Engineer: The target is a nuclear transport factor 2 family protein from Pseudonocardiaceae.

Target sequence: MAKKRSRRSLWLFLGGFLLVVGGYWYLSDDSDPGTGQGGPTYSPVYWSNPKDAVLAVYQFTAHGDAGKACALFSPEGRTAFARNSGGGDCQQAVQRLHGQVTNRTSYASPGFPEGAVTIQGDRADVRSCQMRVEGGQRLGAFVLSRLPNGTWAISGHEAEPADCRTG

Starting minibinder: SEQMEEFWVSLFRKLGERYPEYADDFYELADMIENPDVSDEEIEEKFLQLMYYLAQNEPEVFAQAYFQMYDEYYDFMMYMANQ

This is the structural model for those sequences.
């Protein structure tokens, strides 16, 4: 019966985005070096949320930026990811996974519904089987650890079944 | 409102036509808006992820898409104010 849902929050959000970005550009050059959460950065200082680190791995993999993707891992996490992704080193694994990307923008924009990210104290788990991943292969389960400076780093990786069945 | 929904759906579909490499993403935004089972928060998240991706990786596409959205949104709001 009610075919129309109120989307007032959405319209305010979209209009606000346009006004804020435009206002920001009129205030001269962009002296704000990426204060937003997540995205393709090289510094773990920008990862206040575990999902943003994983999102960056998908973004760099979609672009084929293997060095940047692999810089997001601790040495132990990098080794585990490479082992679980067909062997070789991390950069070789990312290049292989990049070659399997069929839609770059969709792959760089995975979804994180409830249950995809689990945080318990200084440990977080991000499981690709609980994520919405399109345009390429799921990357498995990432283990993240909270660093002393309060940011998150990818410290481990666990393989997942290709069909995501718990069998 | 219906007019606001029609505006954003049409705009995202125009952007999808203009930027074929990103058409699937822009069309998905339009489809999500038209689907009453999709929450505002899901649409906002998809939109921000696309905008952030473009701003970081395709800055010229981002700027062009942004200014098209801004210009069309401004004209639309002036139209609504004169109803």
């Amino acid at each position: 019966m009610a075919k129309k849902r109120s989307r007032r929050s959405l319209w305010l959000f979209l209009g606000g985005f346009l006004l804020v970005v435009g206002g920001y550009w009129y205030l001269s050059d962009d002296s704000d070096p990426g204060t937003g959460q997540g995205g393709p950065t090289y510094s773990p200082v920008y990862w206040s949320n575990p999902k943003d680190a994983v999102l960056a791995v998908y973004q760099f993999t979609a672009h084929g930026d293997a060095g940047k993707a692999c810089a997001l891992f601790s040495p132990e996490g990098r080794t585990a990811f490479a082992r679980n992704s067909g062997g070789g080193d991390c950069q070789q694994a990312v290049q292989r996974l990049h070659g399997q990307v069929t839609n770059r923008t969709s792959y760089a924009s995975p979804g994180f519904p409830e249950g995809a990210v689990t945080i318990q104290g200084d440990r977080a788990d991000v499981r690709s089987c609980q994520m919405r991943v399109e345009g390429g292969q799921r990357l498995g389960a990432f283990v993240l650890s909270r660093l002393p400076n309060g940011t998150w780093a990818i410290s481990g990786h666990e393989a997942e079944p290709a069909d995501c069945r718990t069998g | 409102s219906e007019q606001m929904e029609e505006f954003w759906v049409s705009l995202f579909r125009k952007l999808g036509e203009r930027y074929p490499e990103y058409a699937d993403d822009f069309y998905e935004l339009a489809d999500m808006i038209e689907n009453p089972d999709v929450s505002d928060e899901e649409i906002e998240e998809k939109f921000l992820q696309l905008m952030y991706y473009l701003a970081q990786n395709e800055p010229e596409v981002f700027a062009q898409a942004y200014f098209q959205m801004y210009d069309e949104y401004y004209d639309f709001m002036m139209y609504m104010a004169n109803q």

Analyst: Every structure and binding outcome here is computed, not measured.

Engineer: The first replacement is F67M in the binder's fourth helix, where F67 rests against target W25. Does it make the binder less effective?

Analyst: No, it is predicted to be equally effective, so F67 stays. M67 finds no stable partner, the binder shifts, and its M32 backbone loses a hydrogen bond to target R7. The aromatic contact with W25 seems dispensable here.

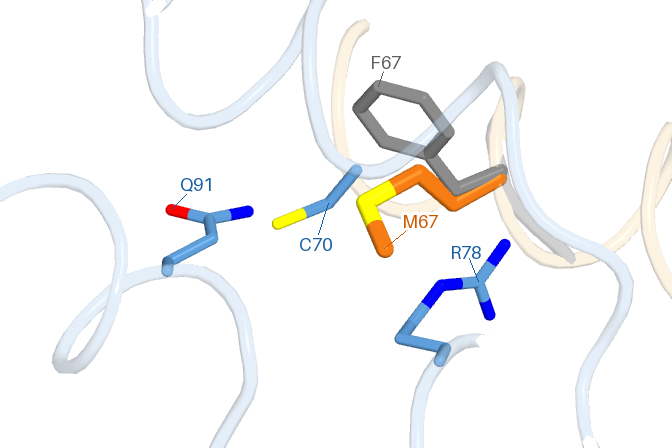
Binder F67M near target C70, R78 and Q91, with the old binder overlaid on the new pose, the old side chain gray, the new orange and target residues blue. These views use one predicted model apiece and draw its polar contacts as dashes; a bond that most other predictions lack is treated as absent in the text.

Engineer: Binder loop residue E21 and third-helix residues Q49 and Y53 have no steady hold on the target. Is the E21K, Q49M, Y53R variant a stronger binder?

Analyst: No, it is expected to bind about as well, and is set aside. The pose moves, but none of the new residues engages, so the added positive charge apparently finds no partner.

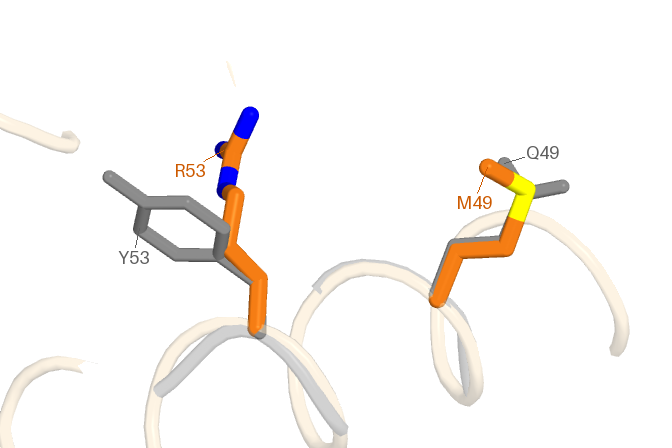
Binder Y53R and Q49M, with no target residue close enough to draw.

Engineer: E60, in the binder's fourth helix, also lacks a lasting contact. Would E60Q outcompete the best design so far?

Analyst: Plausibly not; the predictions look evenly matched, so E60 stays. Q60 makes no lasting contact either, and binder F67 leaves target W25 as the pose shifts. Removing a charge probably matters little where nothing touches it.

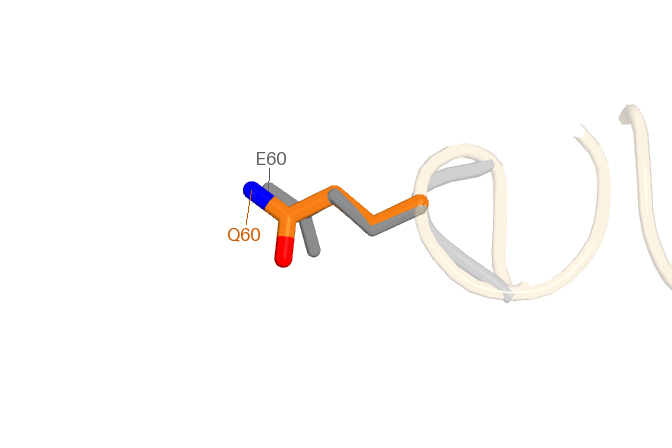
Binder E60Q, with no target residue within drawing range.

Engineer: Does Y19H strengthen the binder's hold? Y19 sits in the loop after its first helix, with no consistent target contact.

Analyst: No, predicted binding stays roughly where it was, and Y19 is retained. The binder repositions, but the smaller, more polar ring gains no partner.

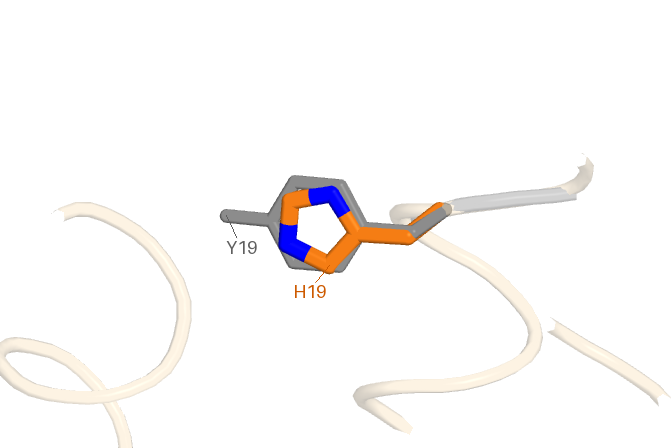
Binder Y19H, with no target residue nearby.

Engineer: Now pair Y19H with R18Q, next door in the binder's first helix. Neither original residue reliably touches the target. Is the binder less effective?

Analyst: No, equally effective in the model, so neither is kept. Both new residues remain unengaged, and the shifted pose separates binder F67 from target W25. The arginine's charge seems unused at this stage.

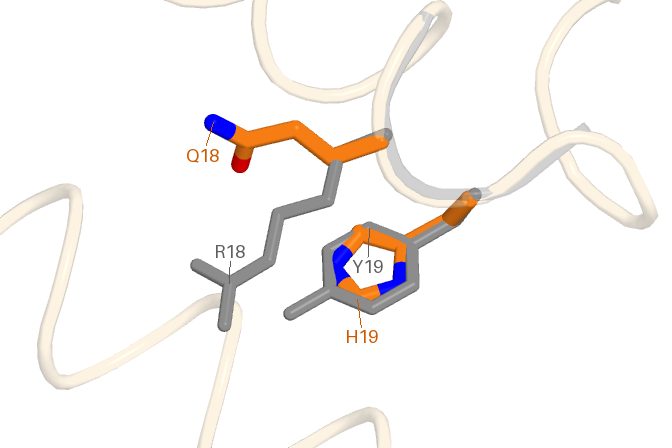
Binder R18Q and Y19H, with no target residue close enough to show.

Engineer: Is a variant with E21F, Q49E and E58D a stronger binder? These positions, two in binder loops and one in its third helix, have no settled contacts.

Analyst: No, computed binding is about the same, and the starting design stands. Even the large, hydrophobic F21 finds no firm place, nor do the two acids. The pose shifts, losing the bond between binder M32 and target R7.

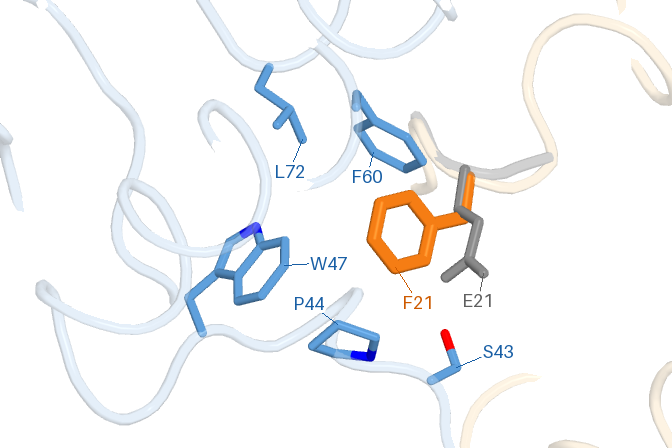
Binder E21F near target S43, P44, W47, F60 and L72.

Engineer: E58K reverses the charge of an unengaged loop residue just before the binder's fourth helix. Would it outcompete the best design so far?

Analyst: Plausibly not; they are modelled as evenly matched, so it is dropped. The pose changes, but K58 has no stable contact. Acid and base probably fare alike because neither pairs with the target.

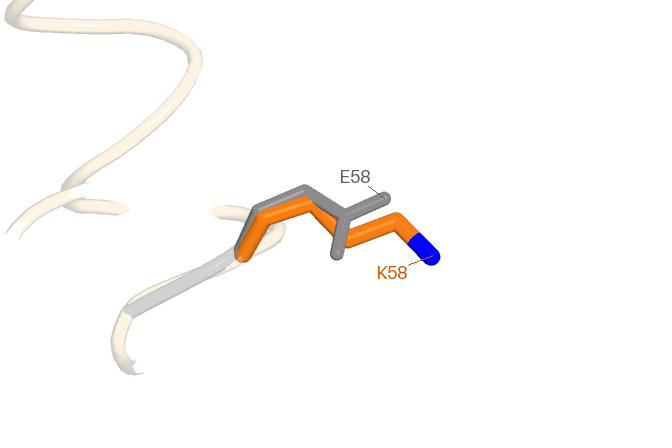
Binder E58K, with no target residue in range.

Engineer: D40N and A55N both lie in the binder's third helix. D40 packs against target R7 and L10, forming a salt bridge with R7 and a hydrogen bond to the L10 backbone. A55 has no regular partner. Does the pair strengthen the hold?

Analyst: Yes, predicted binding strengthens, and this becomes the best design so far. N40 keeps the packing and hydrogen-bonds to target R7, S9 and the S6 backbone, while N55 has no steady contact. The pose shifts, breaking binder E44's bond to target S9 and binder F67's contact with target W25. An amide both donates and accepts hydrogen bonds, which may suit the start of this target helix, but neither replacement is tested alone.

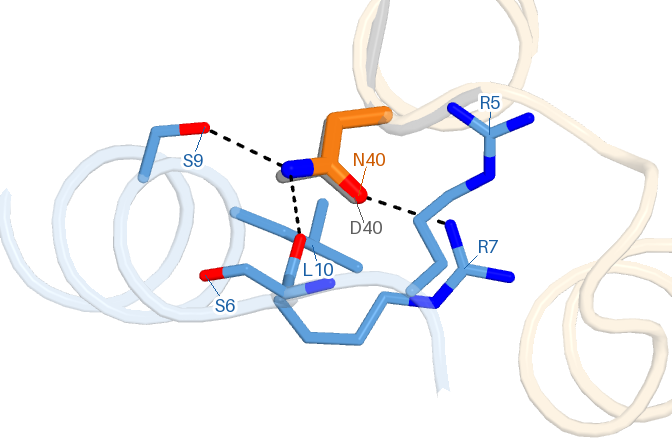
Binder D40N among target R5, S6, R7, S9 and L10.

Engineer: In that design, Y74 of the binder's fourth helix lies against target S74, P75, L147 and A153. Does Y74Q make it less effective?

Analyst: No, it is predicted to be equally effective, so Y74 stays. Q74 only grazes target L19, while binder F62 gains target W25 in a shifted pose. That gain may offset the loss, or the tyrosine's patch may contribute little.

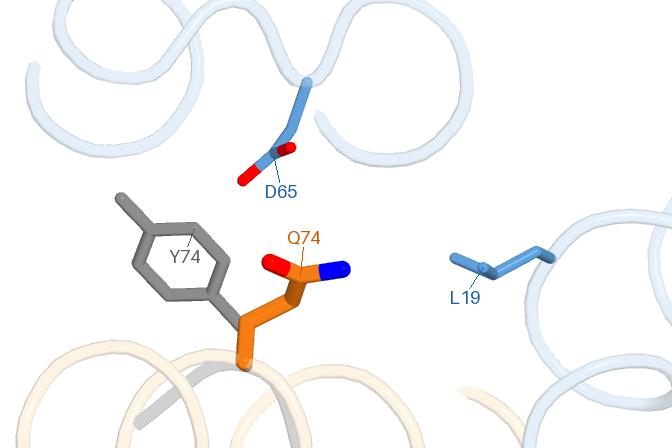
Binder Y74Q with target L19 and D65.

Engineer: Q64, also in the binder's fourth helix, has no stable contact. Is the Q64L variant a stronger binder?

Analyst: Yes, stronger by prediction, and it is carried forward. L64 nestles against target W47, A56, Q59 and F60. As the pose shifts, binder N55 reaches target W25, and binder E60 reaches target F60 and K68. Leucine probably suits this largely hydrophobic patch because it can be buried without stranding a polar group.

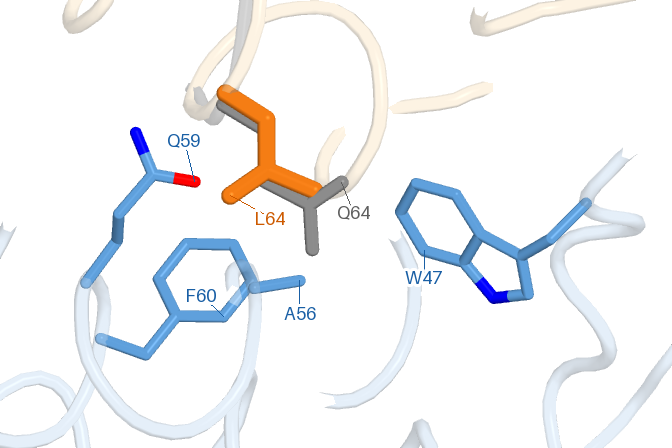
Binder Q64L against target W47, A56, Q59 and F60.

Engineer: Binder E60 now lies against target F60, K68, A71 and L72. Would E60Q on this background outcompete the best design so far?

Analyst: Yes, plausibly it would, by a large predicted margin, and it takes over. Q60 hydrogen-bonds to the side chain and backbone of target S43 and packs against V45 and K68. Binder R18 also gains a salt bridge with target D52. A neutral amide may be easier to bury here than an acid. The same replacement made no difference earlier, probably because the position was not yet in the interface.

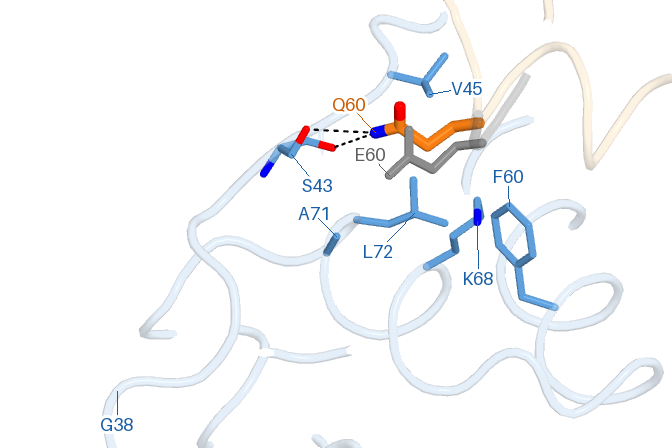
Binder E60Q with target S43, V45, F60, K68, A71 and L72.

Engineer: Besides that salt bridge, binder R18 packs against target W47, D52 and L55, and hydrogen-bonds to Q59 and the D52 backbone. Does R18Q strengthen the hold?

Analyst: No, predicted binding gets much weaker, so R18 stays. Q18 merely rests on target D52, though binder Q60 picks up target L72. In this setting, the shorter, uncharged side chain seemingly cannot replace the arginine's network.

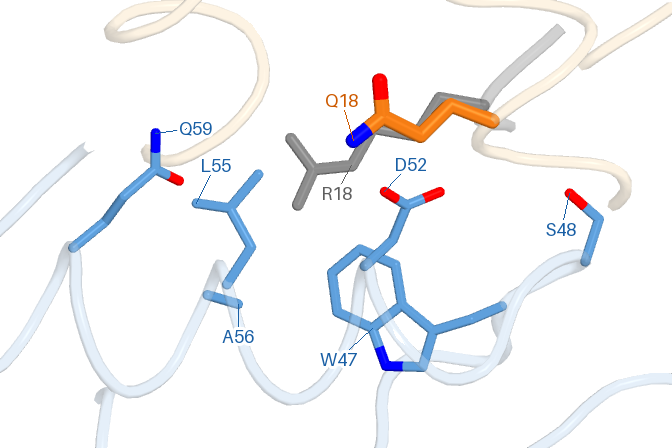
Binder R18Q with target W47, D52, L55 and Q59.

Engineer: Binder A63, in the fourth helix, sits against target Y26, F60 and K68. Does A63M make the binder less effective?

Analyst: Yes, far less effective in the prediction, and it is rejected. M63 contacts target W47 and F60. Binder R18 loses its packing on target W47 and D52 and its bond to the D52 backbone, turning toward S109 and P110, while binder F47 gains target F13. With its present neighbors, the bulkier methionine may push R18 out of place.

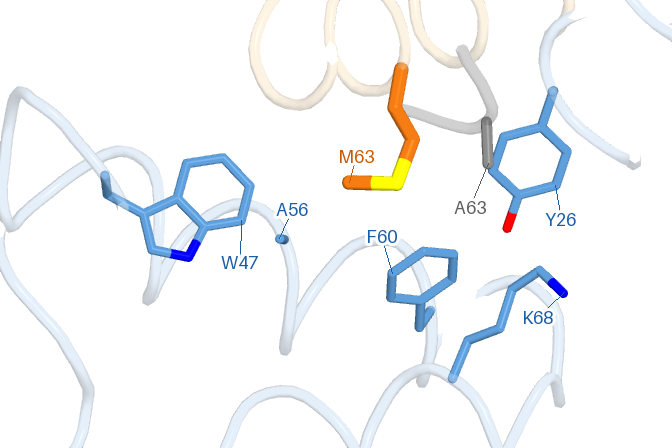
Binder A63M with target Y26, W47, F60 and K68.

Engineer: Binder E5, M51 and M69, in the first, third and fourth helices, touch target W11, F17 and L18 respectively. Is the E5P, M51L, M69Y variant a stronger binder?

Analyst: No, it is predicted to be far weaker and is discarded. No reliable pose emerges, so there are no new contacts to read. Proline may disturb the first helix, or the other two may fit poorly along the target's N-terminal helix; their effects cannot be separated.

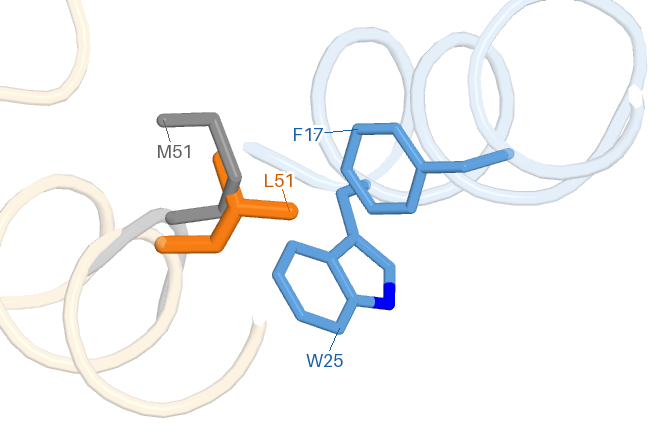
Binder M51L overlaid on the earlier design's pose, beside target F17 and W25.

Engineer: Take R18Q, A63M and F67M together. Binder R18 has its network around target D52, binder A63 touches target Y26, F60 and K68, and binder F67 now touches target Y26, F60 and H63. Would this outcompete the best design so far?

Analyst: Yes, plausibly it would; predicted binding improves and all three are kept. Q18 packs against target L55 and forms backbone-involving hydrogen bonds with K51 and P110. M63 and M67 share target Y26 and F60, with M67 also reaching Q59 and H63.

Elsewhere, binder Y19 trades target W47 for L55, and binder E21 bonds to target N49. Binder Q60 gains target P44 but loses its side-chain bond to S43, and binder Y52 leaves target W25.

R18Q and A63M each fared badly alone, so the replacements appear interdependent. Perhaps flexible M67 makes room for M63, and glutamine suits the resulting position of residue 18. No single one can take the credit.

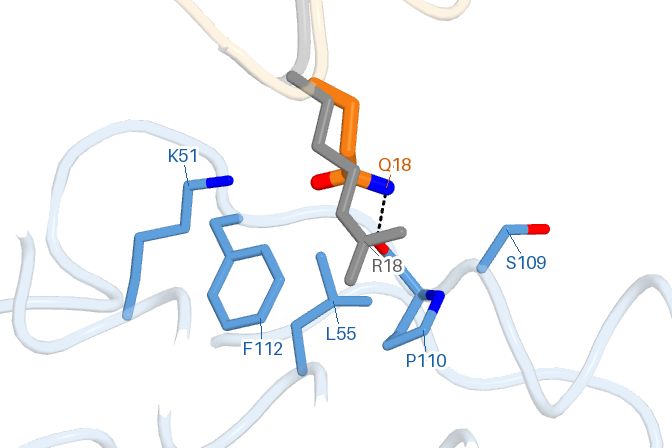
Binder R18Q, from the triple replacement, with target K51, L55, S109, P110 and F112.

Engineer: With binder Y19 now resting on target L55, does Y19H strengthen the hold?

Analyst: No, modelled binding stays roughly where it was, so Y19 remains. H19 only brushes target K51, D52 and L55. Binder Q60 loses target P44, and binder L64 loses its packing on target Q59. These contacts seem to count for little.

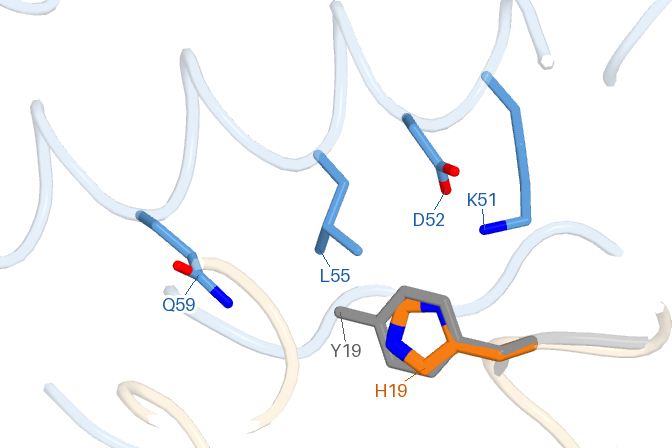
Binder Y19H near target K51, D52, L55 and Q59.

Engineer: Which design comes out best overall?

Analyst: The one carrying R18Q, D40N, A55N, E60Q, A63M, Q64L and F67M. It has a confidently modelled interface and is predicted to bind far better than the start.

Final sequence: SEQMEEFWVSLFRKLGEQYPEYADDFYELADMIENPDVSNEEIEEKFLQLMYYLNQNEPQVFMLAYMQMYDEYYDFMMYMANQ

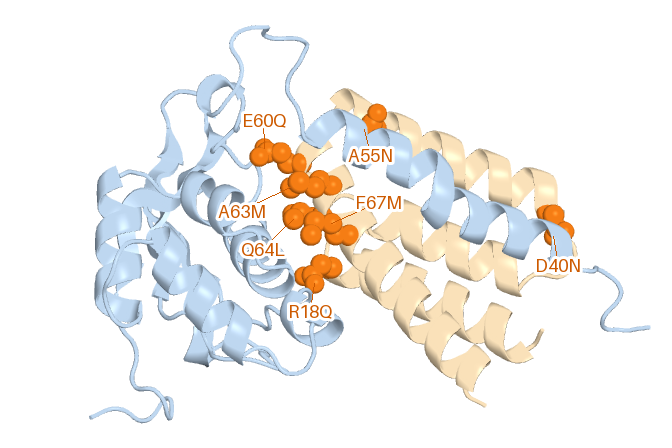
The final complex, with the target pale blue, the binder pale orange and side chains that differ from the start as orange spheres.

Engineer: What does this target want from a binder?

Analyst: The predictions favor covering two surfaces. One is the target's N-terminal helix, where L10, W11, F13, L14, F17 and L18 meet hydrophobic binder residues such as W8, I43, F47, L48, M51, Y66 and M69. At its start, target R5 to S9 take hydrogen bonds from the binder's backbone and N40, an amide favored in company with N55.

The other surface includes target Y26, W47, L55, A56, Q59 and F60. Here the predictions favor leucine at binder position 64 and, with that in place, neutral glutamine at 60. Positions 18, 63 and 67 work as a set: arginine, alanine and phenylalanine do well, and glutamine with two methionines does better.

The predictions argue against introducing R18Q or A63M alone once this second surface is engaged, and against combining E5P, M51L and M69Y. They show little return from changing charges that have no target partner, though such a position can matter once the pose brings it into contact.